Side-chain replacements in a nanobody against a Card1-like endonuclease domain

The target was a Card1-like endonuclease domain-containing protein from Pseudomonadota.

Target sequence: MIFNNNDSLQYIKGAWFEEYFFLLAKEIPGIQDIALNIKIDSMQENTEEKNEIDVAILYRNVLYVLECKTVNYNKQRDKARDALYKLETLKKLGGLRTQMAFISYHSLPQSVIDRATGAKIKIFEEKDLHNLKAHLEHWMQQ

Starting nanobody, numbered sequentially rather than by an antibody scheme: QVQLQESGGGLVQPGGSLRLSCAASGTLDSIDLMGWYRQAPGKERELVASIFKRGSTFYAESVEGRFTISRDNVKNTLYLQMNSLKPEDTAMYYCRDVFGSSWGQGTQVTVSS

The predicted pose of the binder on its target:
């Protein structure tokens, strides 16, 4: 299988993010460590949010936590609240040197983008996924 | 699931050292990211140091270069070596799974002349 950045969208949508992020860790200089599918305790009642974190990356002594979402939040706005609450809670647990990203298979409603930006959560939407490696690299280097 | 118990705190003078221990009831290999937190009076808990399952480490800026997190998988114990201690390091220190939900009793560190 030949993997490249132009195929990133298909991997993420097909739930193959483990292989994508593991290969990405090998290609970005300075990544110190990576953990995938990190189990966490339940944070919310009556939610479809998984009790797992998709990806945690250690880069230049900063912890980057990434959540990949396949839900179309334009149609399910109440589920966006649950997803953002999870990330906000994880950011508090990880502390000041923890950065969070919300990686969406779909374009996001502006209200979701605004709340994420206000909570200092990085957004990568559908349009960003074809070049996700470069976007992640730029974000982590800042 | 894994039970964690902190120890090793105490009273030290500025510039002194302490080594904190965190004994686990099960294997630390089951936890992807372990950490030490601290809470000073009137302040929120903050992550001080963490260690990935594979051994890579992460530190808060305020302790970088002075504190060292490590683990011993044979003894199932997490350590925090604290050197060059300052009064602002005075706090209750906790070990835990970074993304876990429960807190132990902690161990008090007091840095005072």
């Amino acid at each position: 299988m030949i993997f490249n950045n132009n195929d990133s969208l298909q991997y993420i949508k097909g739930a193959w993010f483990e292989e994508y992020f593991f290969l990405l860790a090998k290609e970005i200089p300075g990544i110190q460590d990576i953990a995938l599918n990190i189990k966490i305790d339940s944070m919310q009642e009556n939610t479809e949010e998984k009790n797992e974190i998709d990806v945690a990356i250690l880069y230049r002594n900063v912890l980057y936590v990434l959540e990949c979402k396949t839900v179309n939040y334009n149609k399910q706005r109440d589920k966006a609240r649950d997803a953002l609450y999870k990330l906000e809670t994880l950011k508090k647990l990880g502390g000041l040197r923890t950065q969070m990203a919300f990686i969406s298979y779909h374009s996001l409603p502006q209200s979701v983008i605004d709340r994420a930006t206000g909570a200092k959560i990085k957004i990568f939407e559908e349009k960003d996924l074809h070049n996700l490696k470069a976007h992640l690299e730029h974000w982590m280097q800042q | 699931q894994v039970q964690l118990q902190e120890s090793g705190g105490g009273l030290v003078q500025p510039g002194g050292s302490l080594r904190l221990s965190c004994a686990a009831s099960g294997t630390l290999d089951s936890i992807d990211l372990m950490g030490w937190y601290r809470q000073a009076p009137g302040k929120e808990r903050e992550l001080v140091a963490s260690i990935f399952k594979r051994g890579s480490t992460f530190y808060a800026e305020s302790v970088e270069g002075r504190f060292t997190i490590s683990r011993d998988n044979v003894k199932n114990t997490l350590y925090l070596q604290m050197n060059s201690l300052k009064p602002e390091d005075t706090a209750m220190y906790y070990c835990r799974d970074v993304f876990g939900s429960s807190w132990g009793q902690g161990t008090q560190v007091t840095v005072s002349s």

None of these binders was made or tested, and every structure and effect on binding is a computed prediction.

The first design combined Phe52Met and Phe58Trp in the binder's CDR2 with Arg96Phe in CDR3. Phe52 had rested on target Asp33, Ala35, Leu58 and Leu63, and Phe58 on target Leu58, Asn61 and Arg97, while Arg96 only grazed target Leu93. Together the replacements were predicted to impair binding severely, and the nanobody could not be placed reliably. A flexible methionine and a bulkier tryptophan may both have fitted poorly around target Leu58.

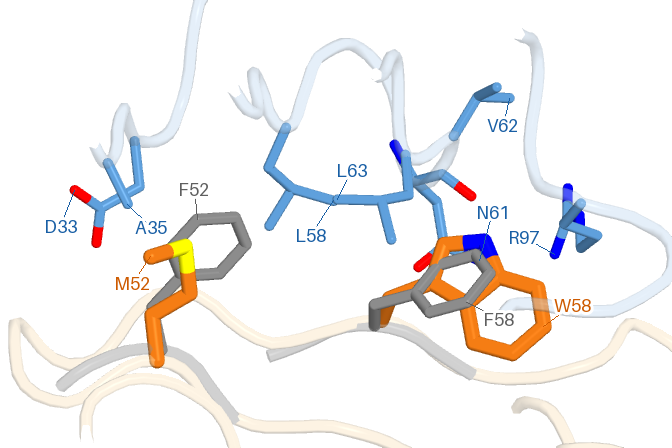
Phe52Met and Phe58Trp overlaid on the earlier pose near target Asp33, Leu58, Leu63 and Arg97, with old side chains gray, new ones orange and target residues blue. The close-ups each come from a single predicted structure, whose polar contacts are dashed; the text goes by what most predictions agree on, which may be fewer bonds.

The second design made Asp32Asn in CDR1 and Ser56Gly in CDR2. Asp32 had touched target Ile38, and Ser56 had hydrogen-bonded to target Asp33 and the backbone of Gln32. The pair was predicted to impair binding. No dependable pose emerged, so contacts could not supply a reason.

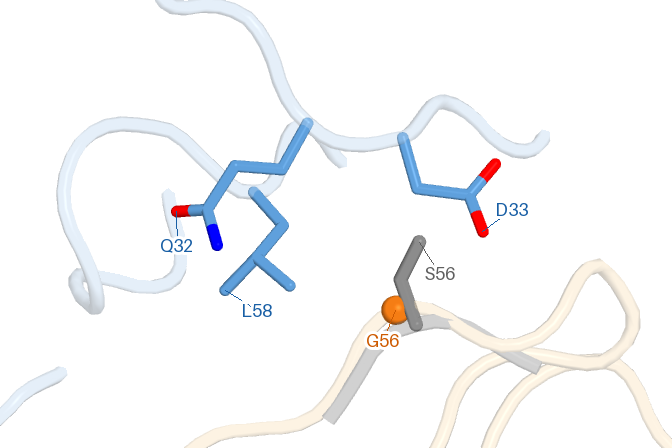
Ser56Gly beside target Gln32, Asp33 and Leu58.

Asp32Met and Ser56Val altered the same positions of the starting nanobody, joined by Gly55Arg at a residue with no lasting target contact. Predicted binding was greatly impaired, with no clear placement. Valine cannot make the hydrogen bonds of a serine hydroxyl, and larger residues at positions 55 and 56 may also have strained the loop.

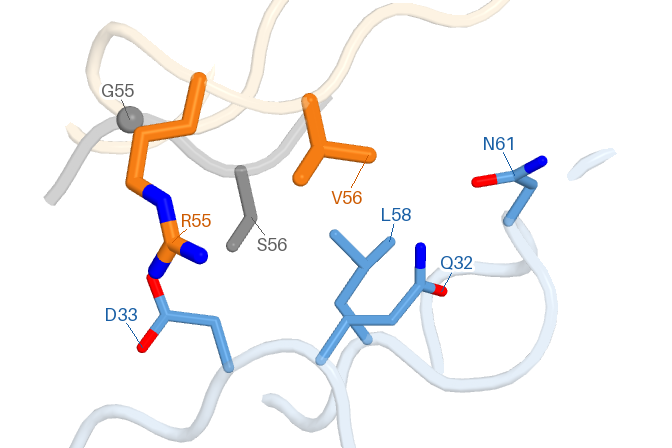
Ser56Val and Gly55Arg near target Gln32, Asp33, Leu58 and Asn61.

The next design paired Ser56Gly with Arg54Ser, replacing a CDR2 arginine that had brushed target Asp33. It was predicted to impair binding. Ser54 and the Gly56 backbone both hydrogen-bonded to target Asp33, and binder Phe52 reached target Ala56, but the backbone of binder Tyr59 lost its bond to target Arg97. Gains at one end of CDR2 may have come at the expense of the other.

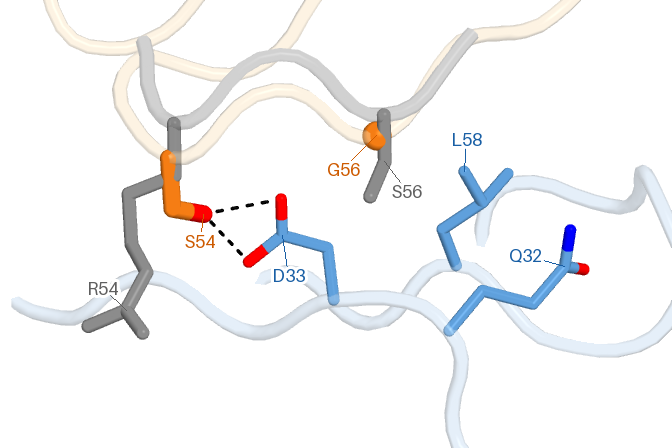
Ser56Gly and Arg54Ser with target Gln32, Asp33 and Leu58.

Leu33Met and Phe52Gln changed binder residues that had both leaned on target Leu63. The prediction was a large impairment of binding, without a trustworthy pose. A polar amide was probably a poor substitute for a phenyl ring on the target's alanine and leucines, although the methionine could have contributed.

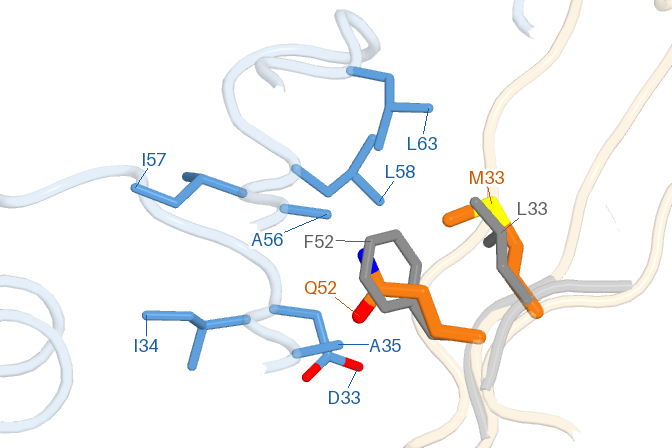
Phe52Gln and Leu33Met overlaid on the earlier pose, facing target Ala35, Ala56, Leu58 and Leu63.

Another design carried Gly55Ala, Phe58Trp and Tyr59Asp. Gly55 had no regular partner, while Phe58 had packed against target Leu58, Asn61 and Arg97, and the Tyr59 backbone had bonded to Asn61 and Arg97. These replacements were predicted to impair binding sharply and left the pose uncertain. Tryptophan may again have been too large. Aspartate could in principle keep the backbone bonds, so any harm from it was probably indirect.

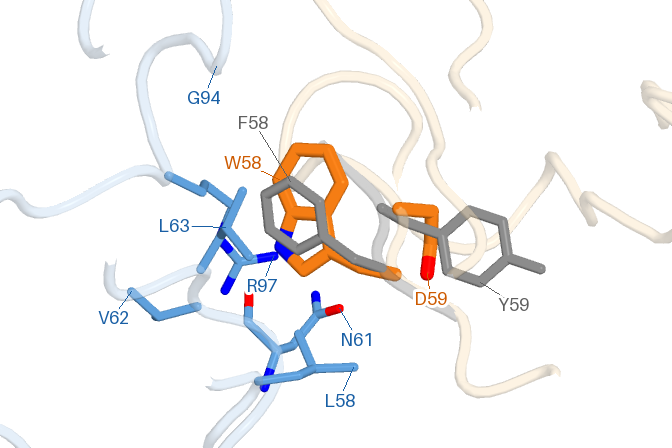
Phe58Trp and Tyr59Asp overlaid on the earlier pose near target Leu58, Asn61 and Arg97.

Thr57Leu in CDR2 came with Ser101Asp in CDR3. Thr57 had only skimmed target Gln32, Leu58 and Asn61, whereas Ser101 had hydrogen-bonded to target Asp41 through both its side chain and its backbone. The pair was predicted to impair binding heavily, and no reliable complex formed in the model. Setting one carboxylate against another at target Asp41 was a likely cause, though the leucine was not tested separately.

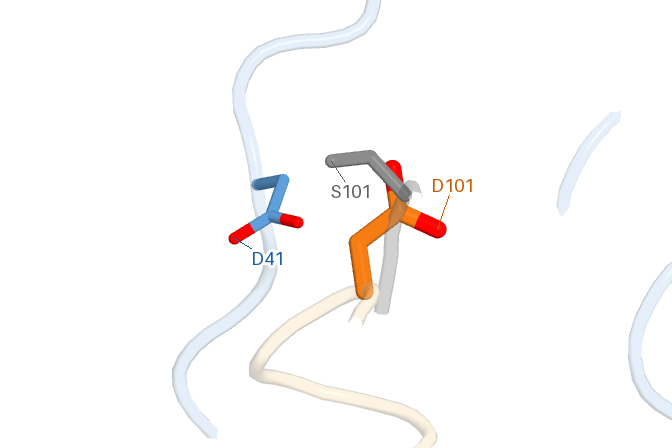
Ser101Asp overlaid on the earlier pose next to target Asp41.

Phe58His was tried with Phe99Val and Ser102Lys in CDR3. Phe58 had lain among target Leu58, Asn61 and Arg97, Phe99 had covered target Ile40, Ile53 and Leu90, and Ser102 had no stable contact. The combination was predicted to improve binding greatly, and it replaced the starting nanobody as the best design so far.

His58 packed against target Leu58, Val62, Leu63 and Arg97 and hydrogen-bonded to the Arg97 backbone. Val99 met target Asp54, while Lys102 found no steady partner. Binder Asp32 moved from target Ile38 to Ala35 and the Leu36 backbone, binder Leu47 took over from Tyr37 in bonding to the backbone of target Leu93, and binder Tyr59 lost its bond to target Asn61. Histidine plausibly suited a site where nonpolar side chains adjoin exposed backbone, since its small ring can both pack and hydrogen-bond, but its share of the gain was not isolated.

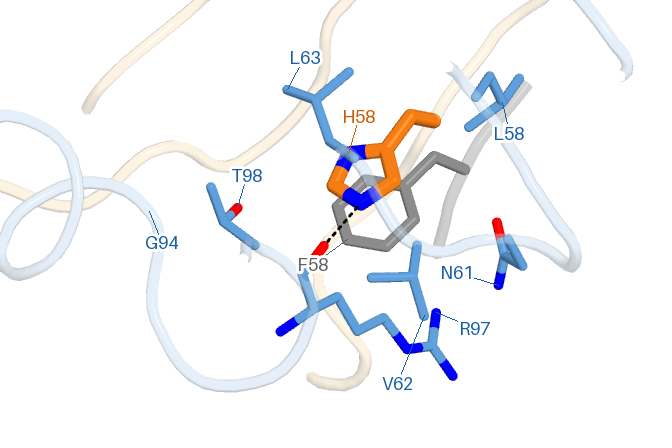
Phe58His among target Leu58, Asn61, Val62, Leu63 and Arg97.

With those three replacements kept, the following design added Ser56Phe and Val99Thr. Ser56 had hydrogen-bonded to target Asp33, and Val99 had sat against target Asp54. Predicted binding was badly impaired, and the placement became doubtful. Threonine is close to valine in shape, so suspicion fell more on the phenyl ring, which may have crowded a position where only small residues had bonded to target Asp33.

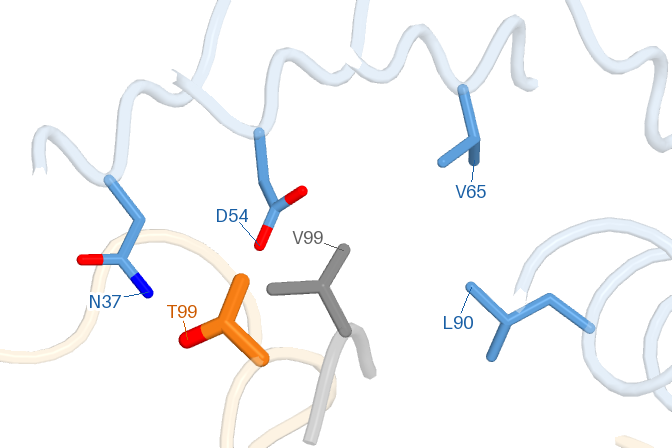
Val99Thr overlaid on the earlier pose near target Asn37, Asp54, Val65 and Leu90.

Asp32Glu, Phe52Leu and Arg96Ile changed one residue in each CDR. Asp32 had contacted target Ala35 and the Leu36 backbone, and Phe52 had spread across target Asp33, Ile34, Ala35, Ala56, Leu58 and Leu63. Arg96 had lightly touched target Leu90 and Leu93. The set was predicted to impair binding severely and gave no convincing pose. Leucine is nonpolar but lacks a broad, flat face, which suggested that hydrophobicity alone might not suffice at position 52.

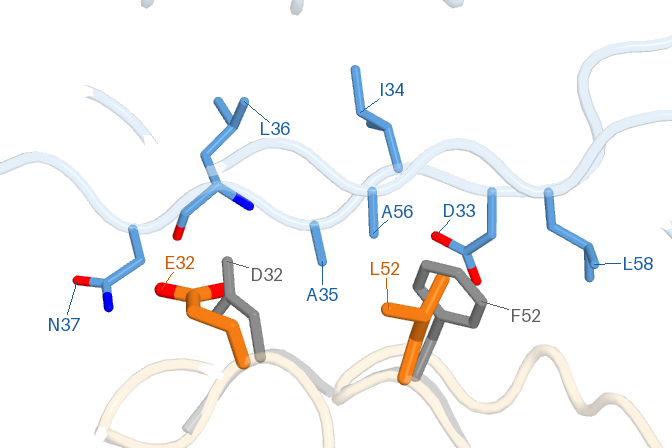
Phe52Leu and Asp32Glu overlaid on the earlier pose along target Asp33, Ile34, Ala35, Leu36 and Leu58.

A further design made Phe52Lys, Arg54Tyr and Arg96His. Phe52 and Arg96 had the contacts just described, and Arg54 had formed a salt bridge with target Asp33 in the best design so far. A large impairment of binding was predicted, with the pose unresolved. The design put a charge on a mostly nonpolar patch and removed the positive partner of target Asp33, and either change could have been costly.

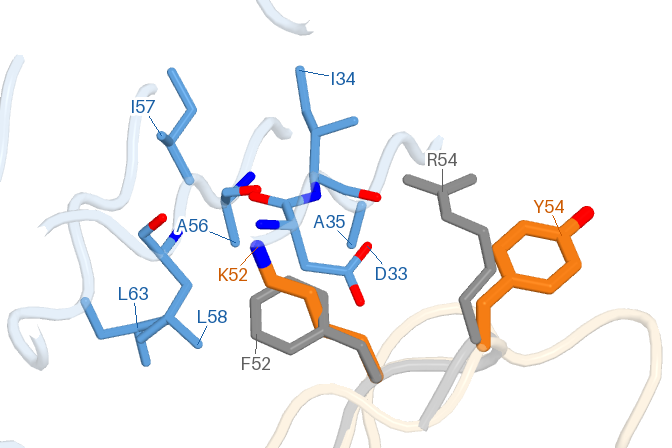
Phe52Lys and Arg54Tyr overlaid on the earlier pose near target Asp33, Ala35, Leu58 and Leu63.

Asp32Glu was then paired with Phe52Tyr, lengthening the residue that had bonded to the target Leu36 backbone and adding a hydroxyl to the ring that had covered target Ala35, Ala56, Leu58 and Leu63. The two were predicted to impair binding greatly, and the nanobody had no secure placement. The patch may have had no room or partner for a hydroxyl. Glutamate had also accompanied Phe52Leu, however, and could have contributed to both results.

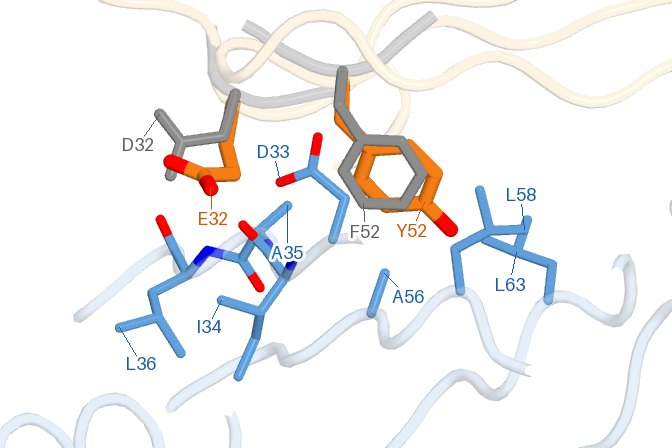
Phe52Tyr and Asp32Glu overlaid on the earlier pose beside target Ala35, Leu36, Ala56, Leu58 and Leu63.

Asp32Asn and Ser56Gly came up again, now in the nanobody carrying His58, Val99 and Lys102. Here Asp32 had touched target Ala35 and bonded to the Leu36 backbone, and Ser56 had bonded to target Asp33. This time the pair was predicted to improve binding, and both replacements were carried forward.

Asn32 kept the bond to target Leu36, and Gly56 bonded to target Asp33 through its backbone. Binder Leu47 settled against target Gly94, and binder Val99 shifted from target Asp54 to Leu90. The opposite result in the starting nanobody suggested that the surroundings mattered. There, position 32 had faced target Ile38, and Ser56 had an additional bond, to the target Gln32 backbone, to lose. Here a neutral amide and a glycine could keep both existing hydrogen-bond partners.

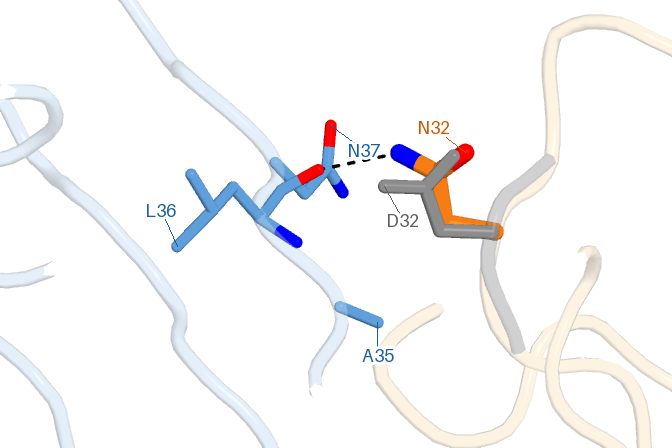
Asp32Asn beside target Ala35, Leu36 and Asn37.

Arg96Pro and Asp97Gln changed the beginning of CDR3. Arg96 had made only glancing contact with target Leu90 and Leu93, and Asp97 had no consistent partner. The replacements were predicted to improve binding, making this the best design so far.

Neither new residue held a lasting contact with the target. Binder Val98 gained target Lys39, Val99 left target Leu90, and Leu33 moved from target Leu63 to Ile38. The hydrogen bond from binder His58 switched from the backbone of target Arg97 to that of Asn61. The contacts did not directly explain the gain. Proline restricts the backbone and may have reshaped the loop, but the removal of two charges could also have mattered.

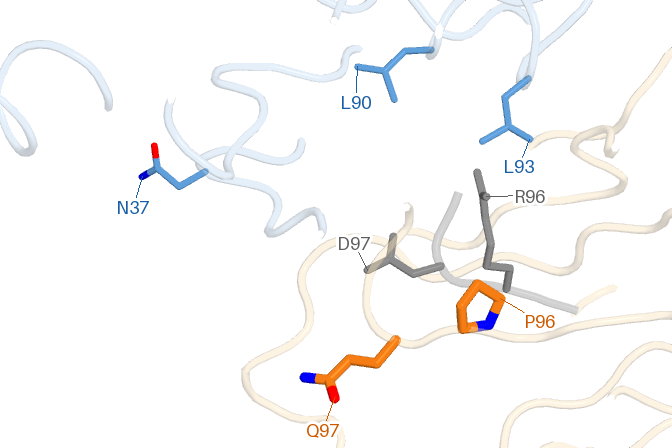
Arg96Pro and Asp97Gln with target Asn37, Leu90 and Leu93.

On that background, the next design made Phe52Ser, Tyr59Trp and Val99Ile. Phe52 had still occupied the patch around target Ala35, Leu58 and Leu63. Tyr59 and Val99 had both bonded through their backbones, the former to target Asn61 and Arg97 and the latter to the target Asp41 backbone. Binding was predicted to be sharply impaired, with no dependable pose. Serine was probably too small and polar to cover the patch, although the two enlarged side chains might also have disturbed the backbone bonds.

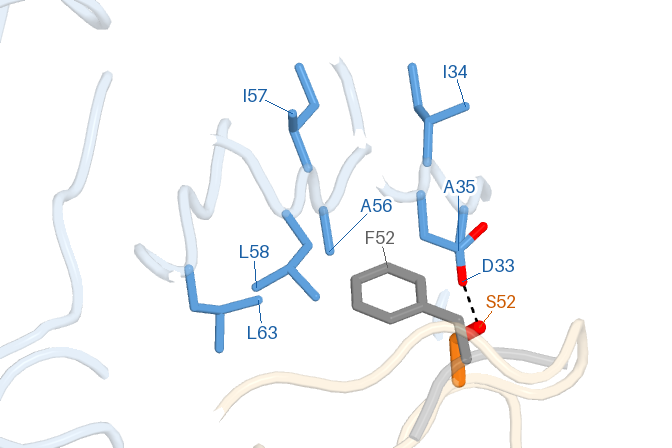
Phe52Ser overlaid on the earlier pose, facing target Asp33, Ala35, Ala56, Leu58 and Leu63.

Leu33Pro was combined with Arg54Ser. Leu33 had rested on target Ile38, and Arg54 had grazed target Phe22 and Asp33. The pair was predicted to impair binding greatly. Pro33 still met target Ile38 and Ser54 still brushed target Asp33, but binder Asn32 lost its bond to the target Leu36 backbone, and binder framework residue Glu44 lost its packing and salt bridge with target Lys92. Proline may have bent CDR1 and tilted the nanobody, though Arg54Ser had appeared in an earlier unfavorable design and could not be cleared.

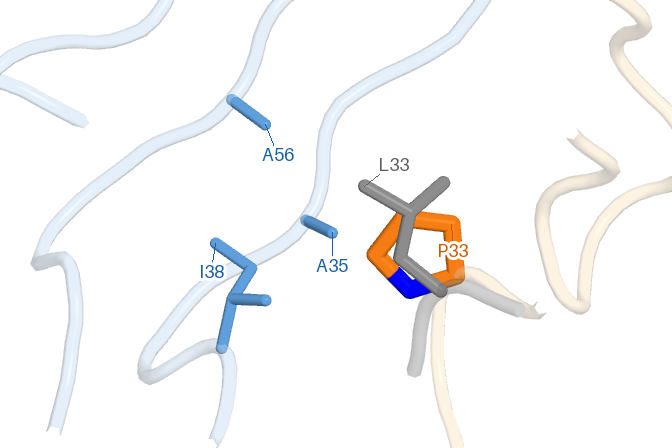
Leu33Pro near target Ala35, Ile38 and Ala56.

The best design overall carried Asp32Asn, Ser56Gly, Phe58His, Arg96Pro, Asp97Gln, Phe99Val and Ser102Lys. Together they were predicted to improve binding greatly over the starting nanobody, and the interface was modelled with confidence.

Final sequence: QVQLQESGGGLVQPGGSLRLSCAASGTLDSINLMGWYRQAPGKERELVASIFKRGGTHYAESVEGRFTISRDNVKNTLYLQMNSLKPEDTAMYYCPQVVGSKWGQGTQVTVSS

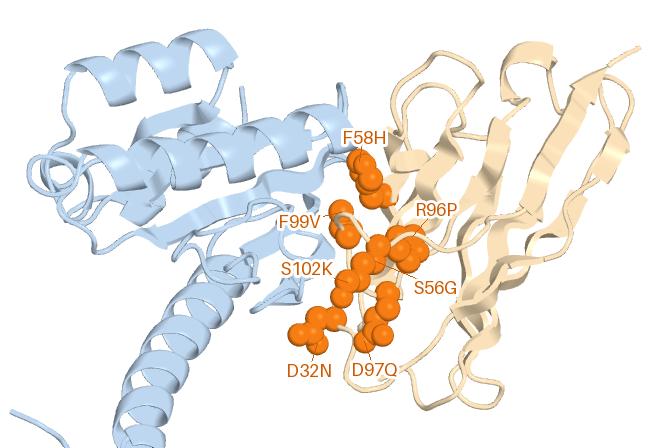
The whole final complex, with the target pale blue, the binder pale orange and the side chains that differ from the start as orange spheres.

The predictions favored a binder with phenylalanine at position 52, lying across target Asp33, Ile34, Ala35, Ala56, Leu58 and Leu63. Beside it they favored histidine at 58, packing on the same leucines and bonding to target backbone, glycine at 56 against target Asp33, and asparagine at 32 for the target Leu36 backbone. The last two helped as a pair, and only after the replacements at 58, 99 and 102. In CDR3, the preferred loop began with Pro96 and Gln97, laid Val98 on target Lys39, Ile40 and Asp41, and held Asp41 through the Ser101 hydroxyl and the backbones of Val99 and Lys102. Binder Leu33 covered target Ile38, and the Tyr59 backbone bonded to target Asn61 and Arg97. The binder's framework also took part, with Tyr37 and Leu47 at target Leu93 and Gly94, and acidic Glu44 and Glu64 paired with target Lys92 and Arg97.

The predictions disfavored every design that replaced Phe52, as well as those with tryptophan at 58, valine or phenylalanine at 56, longer side chains at 32, proline at 33, a replacement of Arg54 or Tyr59, or an acid at 101 facing target Asp41. Each of these came with other replacements, so the warnings about individual positions remain inferences, best supported for Phe52.